The target was L-fuculose phosphate aldolase, an enzyme that cleaves a sugar phosphate.

Target sequence: MWQEISRIGGKLVQGGLVESHFGNISVRMGDKMLITRSGSALDELTSEKIVEVDVHGACALDVIASSETVVHRAIYNSTSAFAIVHAHCPYAVTMSLLQGEGCISPLDSEGRYFLGDIPIVQGGIGSAELAVDLAKVLTVHKAAIVHGHGTFAIGRVLDEAYVLTTQVEHSCRIKYLHDLMCK

The starting design was a 65-residue minibinder: SPRFLGGLLADEAIRALRESIAQWQRDRRELEDNDGPIARFIKRDLDEGIALFKRLLREVQAAAQ

Backbone model:
């Protein structure tokens, strides 16, 4: 399973969805999840950079897991997700900054069909306040944008969460270019 | 020097545990008045994590003496 997390991390960076190596990825395996280690580059994920932690509550290895482990744990306990991708997608972040709050409504047909409205969520990185609000919106949306921070997308498998991440970024890029041309 | 908690040196583990406890205590206070089901889960998770990390901190400190 760690090899799949490593493959998706590489695709996020090499596919141009992020310009930096920041983000975190997790996959649920029953009562456990695999999550990227704090400070790990998404395009340099080896087996040592993936941490196994408890889904149902805090455990000792939380100390080296991603700083957003509390967010991932809240999502798994509130939704039917088995995978979470968090990436600092530049067009999604830009659109969240330009709009501020509410939802981004995709203009492209694929975004409208697969995502619908994309909620913008407020909160500090790794905060419990963010974990509450983000988990709540992901009970009814497949993806969200944390204002000024990045995307969170969920899936029943890791590839689904990845594809939804690409769709958020793609839809935000189309909207940005459309809005720019309408000035 | 002995290694703790996924390969941390004693000073690194102590610092990380203390920082996590302090952050989680702040987060717990921020959620005090939120009684929604997601907030209740997170508050329980924070309370259990704080207690666990306080025990681990004592264990690392004792082993590092």
């Amino acid at each position: 399973m760690w090899q799949e997390i490593s493959r998706i991390g590489g695709k996020l960076v090499q596919g141009g969805l992020v310009e930096s190596h920041f983000g975190n990825i997790s996959v649920r395996m029953g009562d456990k999840m695999l999550i990227t280690r704090s400070g790990s580059a998404l395009d340099e994920l080896t087996s040592e950079k993936i941490v196994e932690v408890d889904v149902h509550g805090a455990c000792a290895l939380d100390v080296i897991a991603s700083s957003e482990t509390v967010v991932h744990r809240a999502i798994y306990n509130s939704t039917s997700a088995f995978a979470i991708v968090h990436a600092h997608c530049p067009y999604a972040v830009t659109m969240s900054l330009l709009q501020g709050e509410g939802c981004i409504s995709p203009l492209d047909s694929e975004g409208r069909y697969f995502l619908g409205d994309i909620p913008i969520v407020q909160g500090g990185i790794g905060s419990a306040e963010l974990a509450v609000d983000l988990a709540k919106v992901l009970t009814v949306h497949k993806a969200a944008i944390v204002h000024g921070h990045g995307t969170f997308a969920i899936g029943r498998v890791l590839d689904e969460a990845y594809v939804l991440t690409t769709q958020v970024e793609h839809s935000c890029r189309i909207k940005y270019l459309h809005d720019l041309m309408c000035k | 020097s002995p290694r703790f908690l996924g390969g941390l040196l004693a000073d690194e583990a102590i610092r990380a545990l203390r920082e996590s406890i302090a952050q989680w205590q702040r987060d717990r206070r921020e959620l005090e008045d939120n009684d929604g089901p997601i907030a209740r889960f997170i508050k329980r998770d924070l309370d259990e994590g704080i207690a666990l990390f306080k025990r681990l901190l004592r264990e690392v400190q004792a082993a590092a003496q």

The site on the target comprised the stretch from Val55 to Ile64, a helix face running from Val70 to Ser78, and a loop and helix from Gly126 to Lys136. The binder met it with two helices and an N-terminal loop, and all mutations were made in the binder. All structures and effects came from computational prediction, and none was confirmed by experiment.

## Step 1: Phe41 to valine

The mutation p.Phe41Val removed an aromatic ring from the binder's second helix, where it had rested against target His56, Arg73 and Asn77. The predicted effect was negative. The variant could not be placed reliably on the target, perhaps because valine was too short to span these side chains.

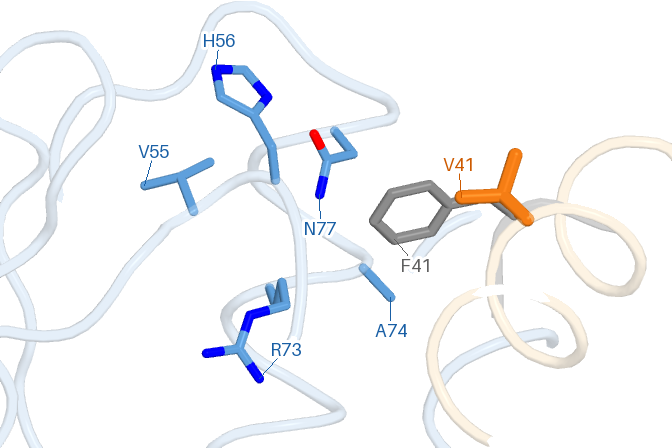
The mutation p.Phe41Val (old side chain gray, new orange) beside target His56, Arg73 and Asn77 (blue). Each close-up shows one of several predicted models, with close polar atoms joined by dashes; only those that persist from model to model count as bonds in the text.

## Step 2: Ile42 to tyrosine

The neighboring binder residue, changed by p.Ile42Tyr, had contacted target Ala74, Ala131 and Val132. This variant was expected to be a weaker binder than the starting design. No dependable binding geometry emerged. A small nonpolar patch probably had little room for a large ring with a polar hydroxyl.

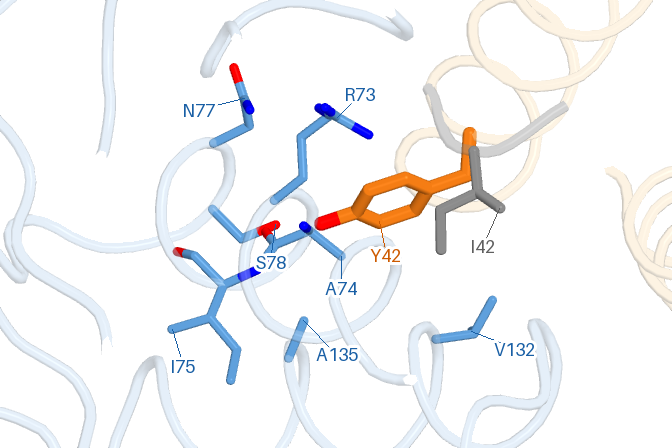
The p.Ile42Tyr variant laid onto the earlier pose, near target Ala74, Ser78 and Val132.

## Step 3: Leu5 to arginine

In the binder's loop, p.Leu5Arg replaced a leucine that touched target Val63. The mutation was predicted to weaken binding, and it left the arrangement of the complex uncertain. A charged side chain was presumably a poor partner for the hydrophobic valine.

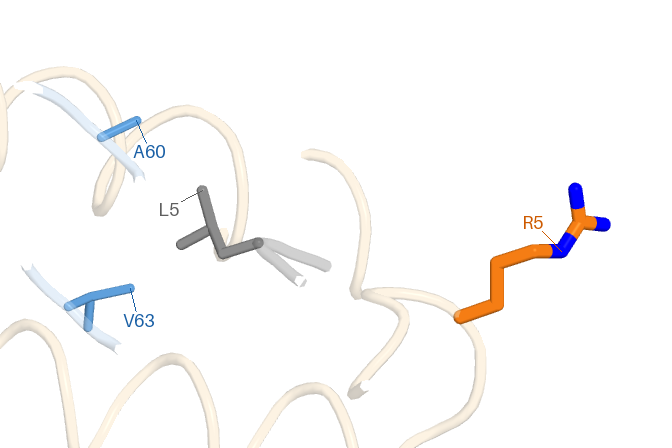
The p.Leu5Arg variant laid onto the earlier pose, beside target Ala60 and Val63.

## Step 4: Phe41 to alanine

With p.Phe41Ala, the ring lying against target His56, Arg73 and Asn77 gave way to a methyl group. This was expected to reduce affinity. As with valine, no reliable complex was obtained, suggesting that the position needed the reach or flat surface of the ring.

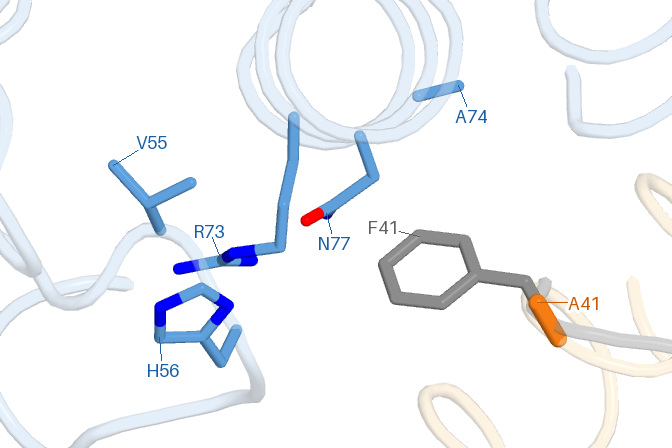
The mutation p.Phe41Ala with target His56, Arg73 and Asn77.

## Step 5: Phe53 to aspartate

Further along the second helix, p.Phe53Asp altered a residue in contact with target Ala60, Asp62 and Val63. The predicted effect was negative, so the starting design remained the best design so far. The variant's placement was uncertain. Aspartate probably both removed hydrophobic surface and brought a like charge near target Asp62.

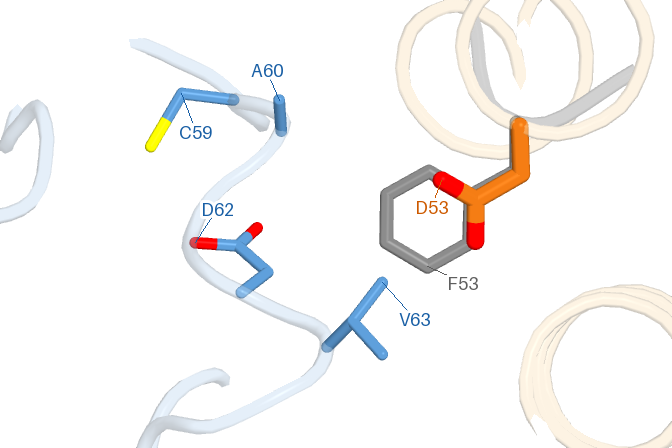
The mutation p.Phe53Asp with target Ala60, Asp62 and Val63.

## Step 6: Asp45 to asparagine

The mutation p.Asp45Asn neutralized an aspartate that had formed a salt bridge with target Arg73, touched Gly57 and hydrogen-bonded to the backbone of Ala58. It was predicted to strengthen binding greatly and was carried forward.

The salt bridge disappeared, but Asn45 hydrogen-bonded to the target backbone at His56, Gly57 and Ala58 while still lying against Gly57. Binder Leu31 also gained contact with target Glu129. An amide can donate hydrogen bonds as well as accept them and is easier to bury than a carboxylate, which may have outweighed the lost charge pair.

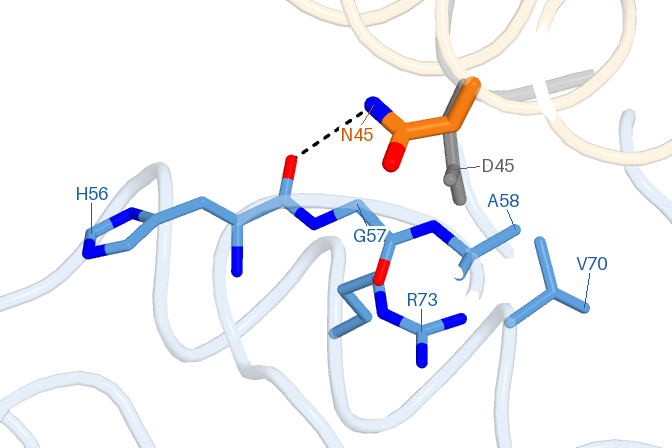
The mutation p.Asp45Asn with target His56, Gly57, Ala58 and Arg73.

## Step 7: Asn45 to threonine

Next, p.Asn45Thr replaced the amide that was bonded to the backbone of target His56, Gly57 and Ala58. The variant was expected to be a stronger binder still and became the best design so far.

Thr45 lacked those hydrogen bonds and instead nestled against target Gly57, Ala58 and Arg73. Binder Trp24 reached target Ala58, and binder Leu5 took over from Phe53 in touching target Ala60. Since both asparagine and threonine surpassed aspartate, a compact, uncharged side chain seemed to matter more than any particular hydrogen bond.

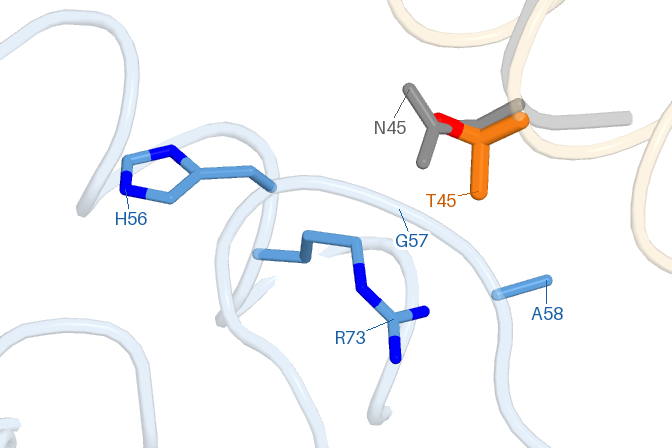
The mutation p.Asn45Thr with target Gly57, Ala58 and Arg73.

## Step 8: Gly49 to valine

The mutation p.Gly49Val added a side chain where the second helix only grazed target Ala58. The predicted effect was strongly negative, and no convincing complex formed. Glycine may have let the helix approach the target loop more closely than a branched side chain would allow.

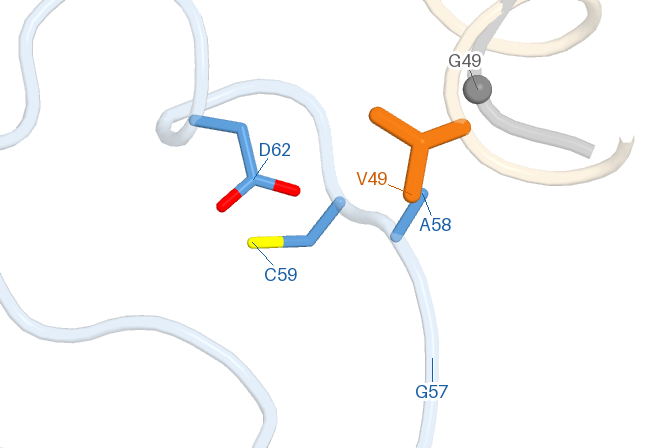
The p.Gly49Val variant laid onto the earlier pose, near target Gly57, Ala58 and Cys59.

## Step 9: Leu5 to methionine

Binder Leu5, now touching target Ala60 and Val63, was exchanged for another hydrophobic residue in p.Leu5Met. This was expected to reduce affinity sharply. Methionine kept the contact with Val63 but lost Ala60. Together with the arginine result, this suggested that branched leucine fitted better than a long, flexible chain, although the small change in contacts hardly explained so large an effect.

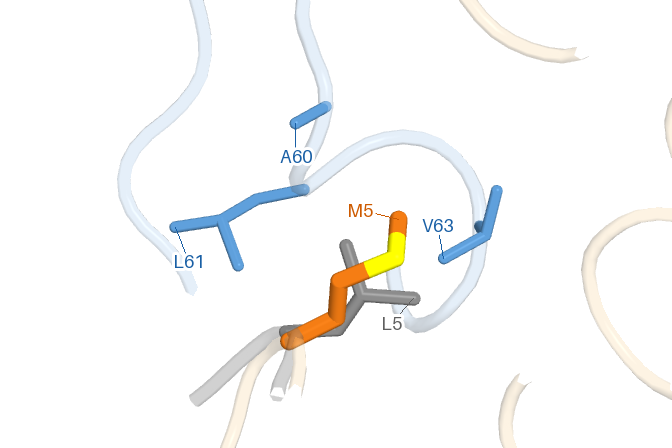
The mutation p.Leu5Met with target Ala60, Leu61 and Val63.

## Step 10: Leu17 to arginine

In the first helix, p.Leu17Arg changed a residue that made only glancing contact with target Val63. The variant was expected to be a much weaker binder, and its position on the target was unresolved. That light contact could not account for the result; the leucine may also have supported the binder's own fold.

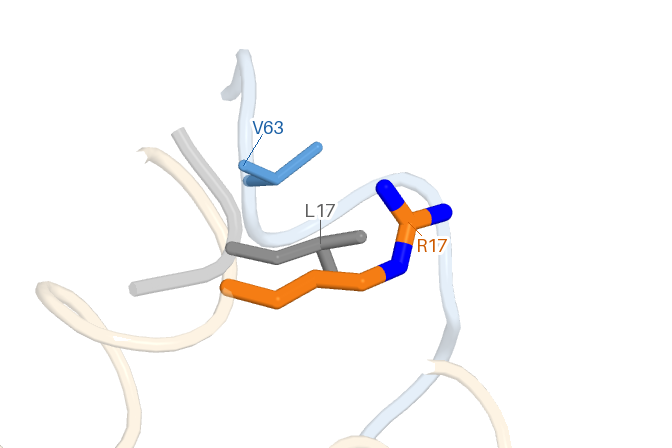
The mutation p.Leu17Arg beside target Val63.

## Step 11: Ile38 to glutamine

Near the start of the second helix, p.Ile38Gln replaced a side chain lying across target Val132, Ala135 and Lys136. It was predicted to weaken binding markedly. Glutamine retained only the contact with Val132, probably because its polar amide matched this largely aliphatic surface poorly.

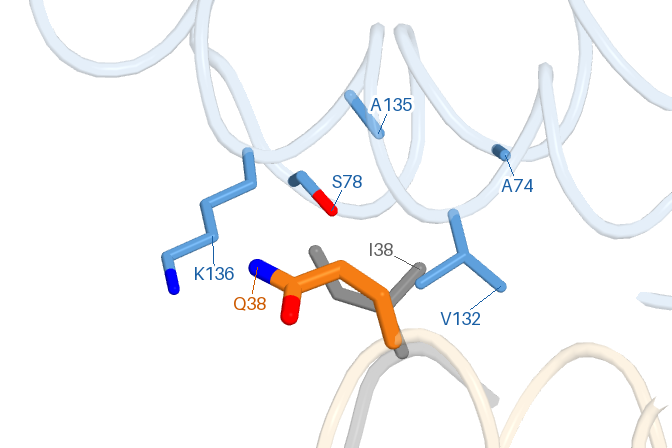
The mutation p.Ile38Gln with target Val132, Ala135 and Lys136.

## Step 12: Leu52 to phenylalanine

The mutation p.Leu52Phe enlarged the binder residue resting on target Cys59. Its predicted effect was strongly negative. No trustworthy bound arrangement was found, possibly because the rigid ring did not fit the space that leucine had occupied.

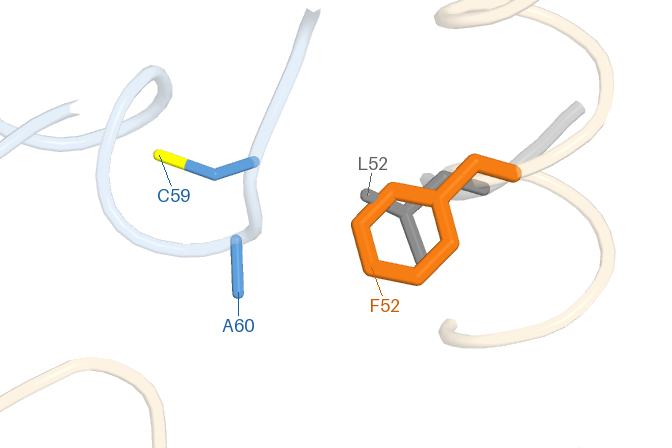
The mutation p.Leu52Phe with target Cys59 and Ala60.

## Step 13: Ile38 to phenylalanine

With p.Ile38Phe, an aromatic ring replaced the isoleucine against target Val132, Ala135 and Lys136. This was expected to reduce affinity greatly, leaving the Thr45 variant as the best design so far.

The ring kept those contacts and added target Ser78 and Thr139. Elsewhere, however, binder Leu5, Trp24 and Thr45 lost touch with target Ala60, Ala58 and Gly57, respectively. The extra bulk may have shifted the whole binder. Taken with the glutamine result, this implied that both size and hydrophobicity mattered here.

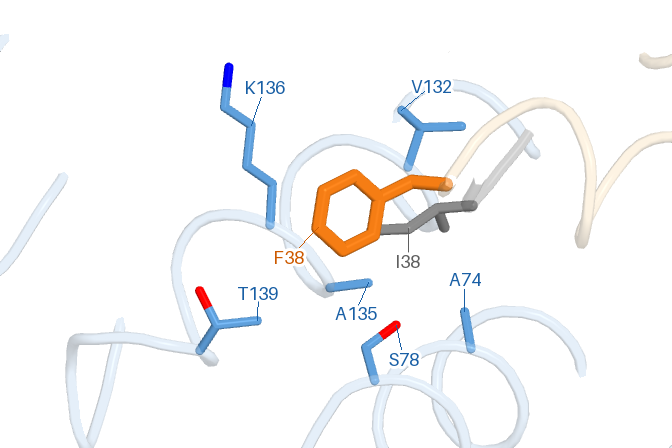
The mutation p.Ile38Phe with target Ser78, Val132, Ala135, Lys136 and Thr139.

## Step 14: Asp27 to asparagine

The mutation p.Asp27Asn removed a charge from the first helix, at a residue touching target Ala128. It was expected to enhance affinity and was retained alongside Thr45.

Asn27 hydrogen-bonded to the backbone of target Gly126 and Ala128 and lay against Ser127 and Ala128. Binder Glu30 also gained a hydrogen bond to the backbone of target Glu129. The neutral amide probably suited this exposed backbone and may have eased repulsion near Glu129.

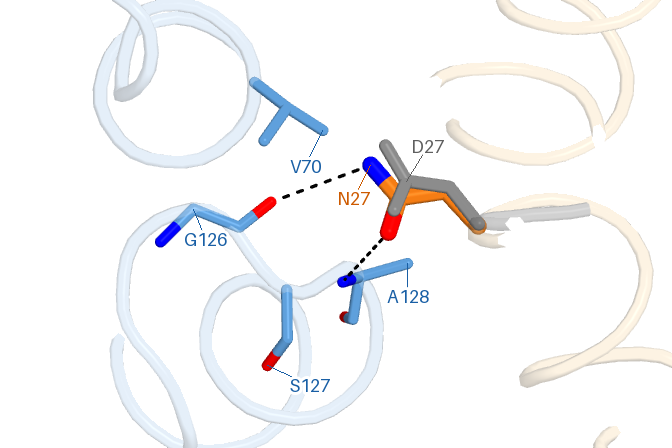
The mutation p.Asp27Asn with target Gly126, Ser127 and Ala128.

## Step 15: Ser20 to glutamine

Also in the first helix, p.Ser20Gln lengthened a side chain that sat against target Val63. Relative to the best design so far, the predicted effect was negative.

Gln20 merely brushed target Asp62. Binder Phe53 regained target Ala60 as Leu5 lost it, Asn27 lost its hydrogen bond to target Ala128, and Glu30 no longer packed against target Glu129. The longer chain may have nudged the first helix out of position.

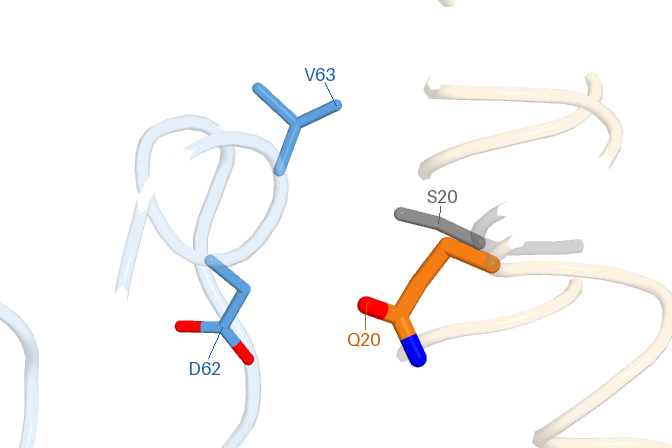
The mutation p.Ser20Gln with target Asp62 and Val63.

## The resulting design

The best design overall came from step 14 and carried p.Asp27Asn/p.Asp45Thr. It was expected to be a much stronger binder than the starting design, and its interface was predicted with confidence.

Final sequence: SPRFLGGLLADEAIRALRESIAQWQRNRRELEDNDGPIARFIKRTLDEGIALFKRLLREVQAAAQ

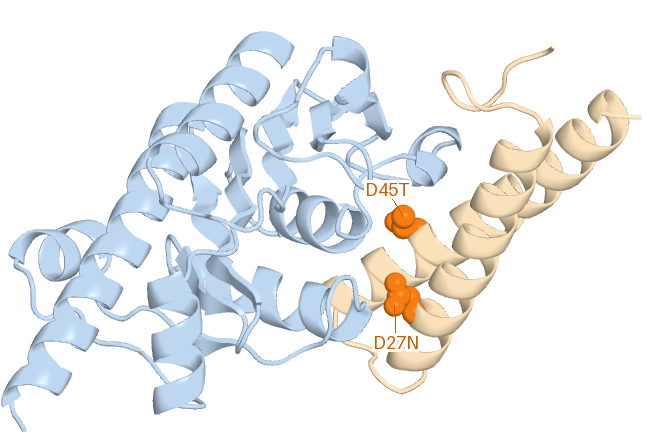
The final complex, with the target pale blue, the binder pale orange and the side chains changed by p.Asp27Asn/p.Asp45Thr as orange spheres.

For this target, the predictions favored a closely fitted hydrophobic face on the binder's second helix. Aromatic Phe41 lay against target His56, Arg73 and Asn77, and Phe53 against Asp62 and Val63. Medium-sized aliphatic residues suited binder positions 38 and 42, around target Val132, and position 52, against target Cys59. Leucines at binder positions 5 and 17 were preferred near target Val63, as were small residues at positions 20 and 49.

Where the binder faced the target's loop backbone, the predictions favored neutral polar side chains: asparagine at position 27, and threonine ahead of asparagine at position 45. They argued against aspartate at either position, even when it offered a salt bridge, and against shrinking Phe41, putting polar or charged groups at the hydrophobic positions, or adding bulk where the fit was already close.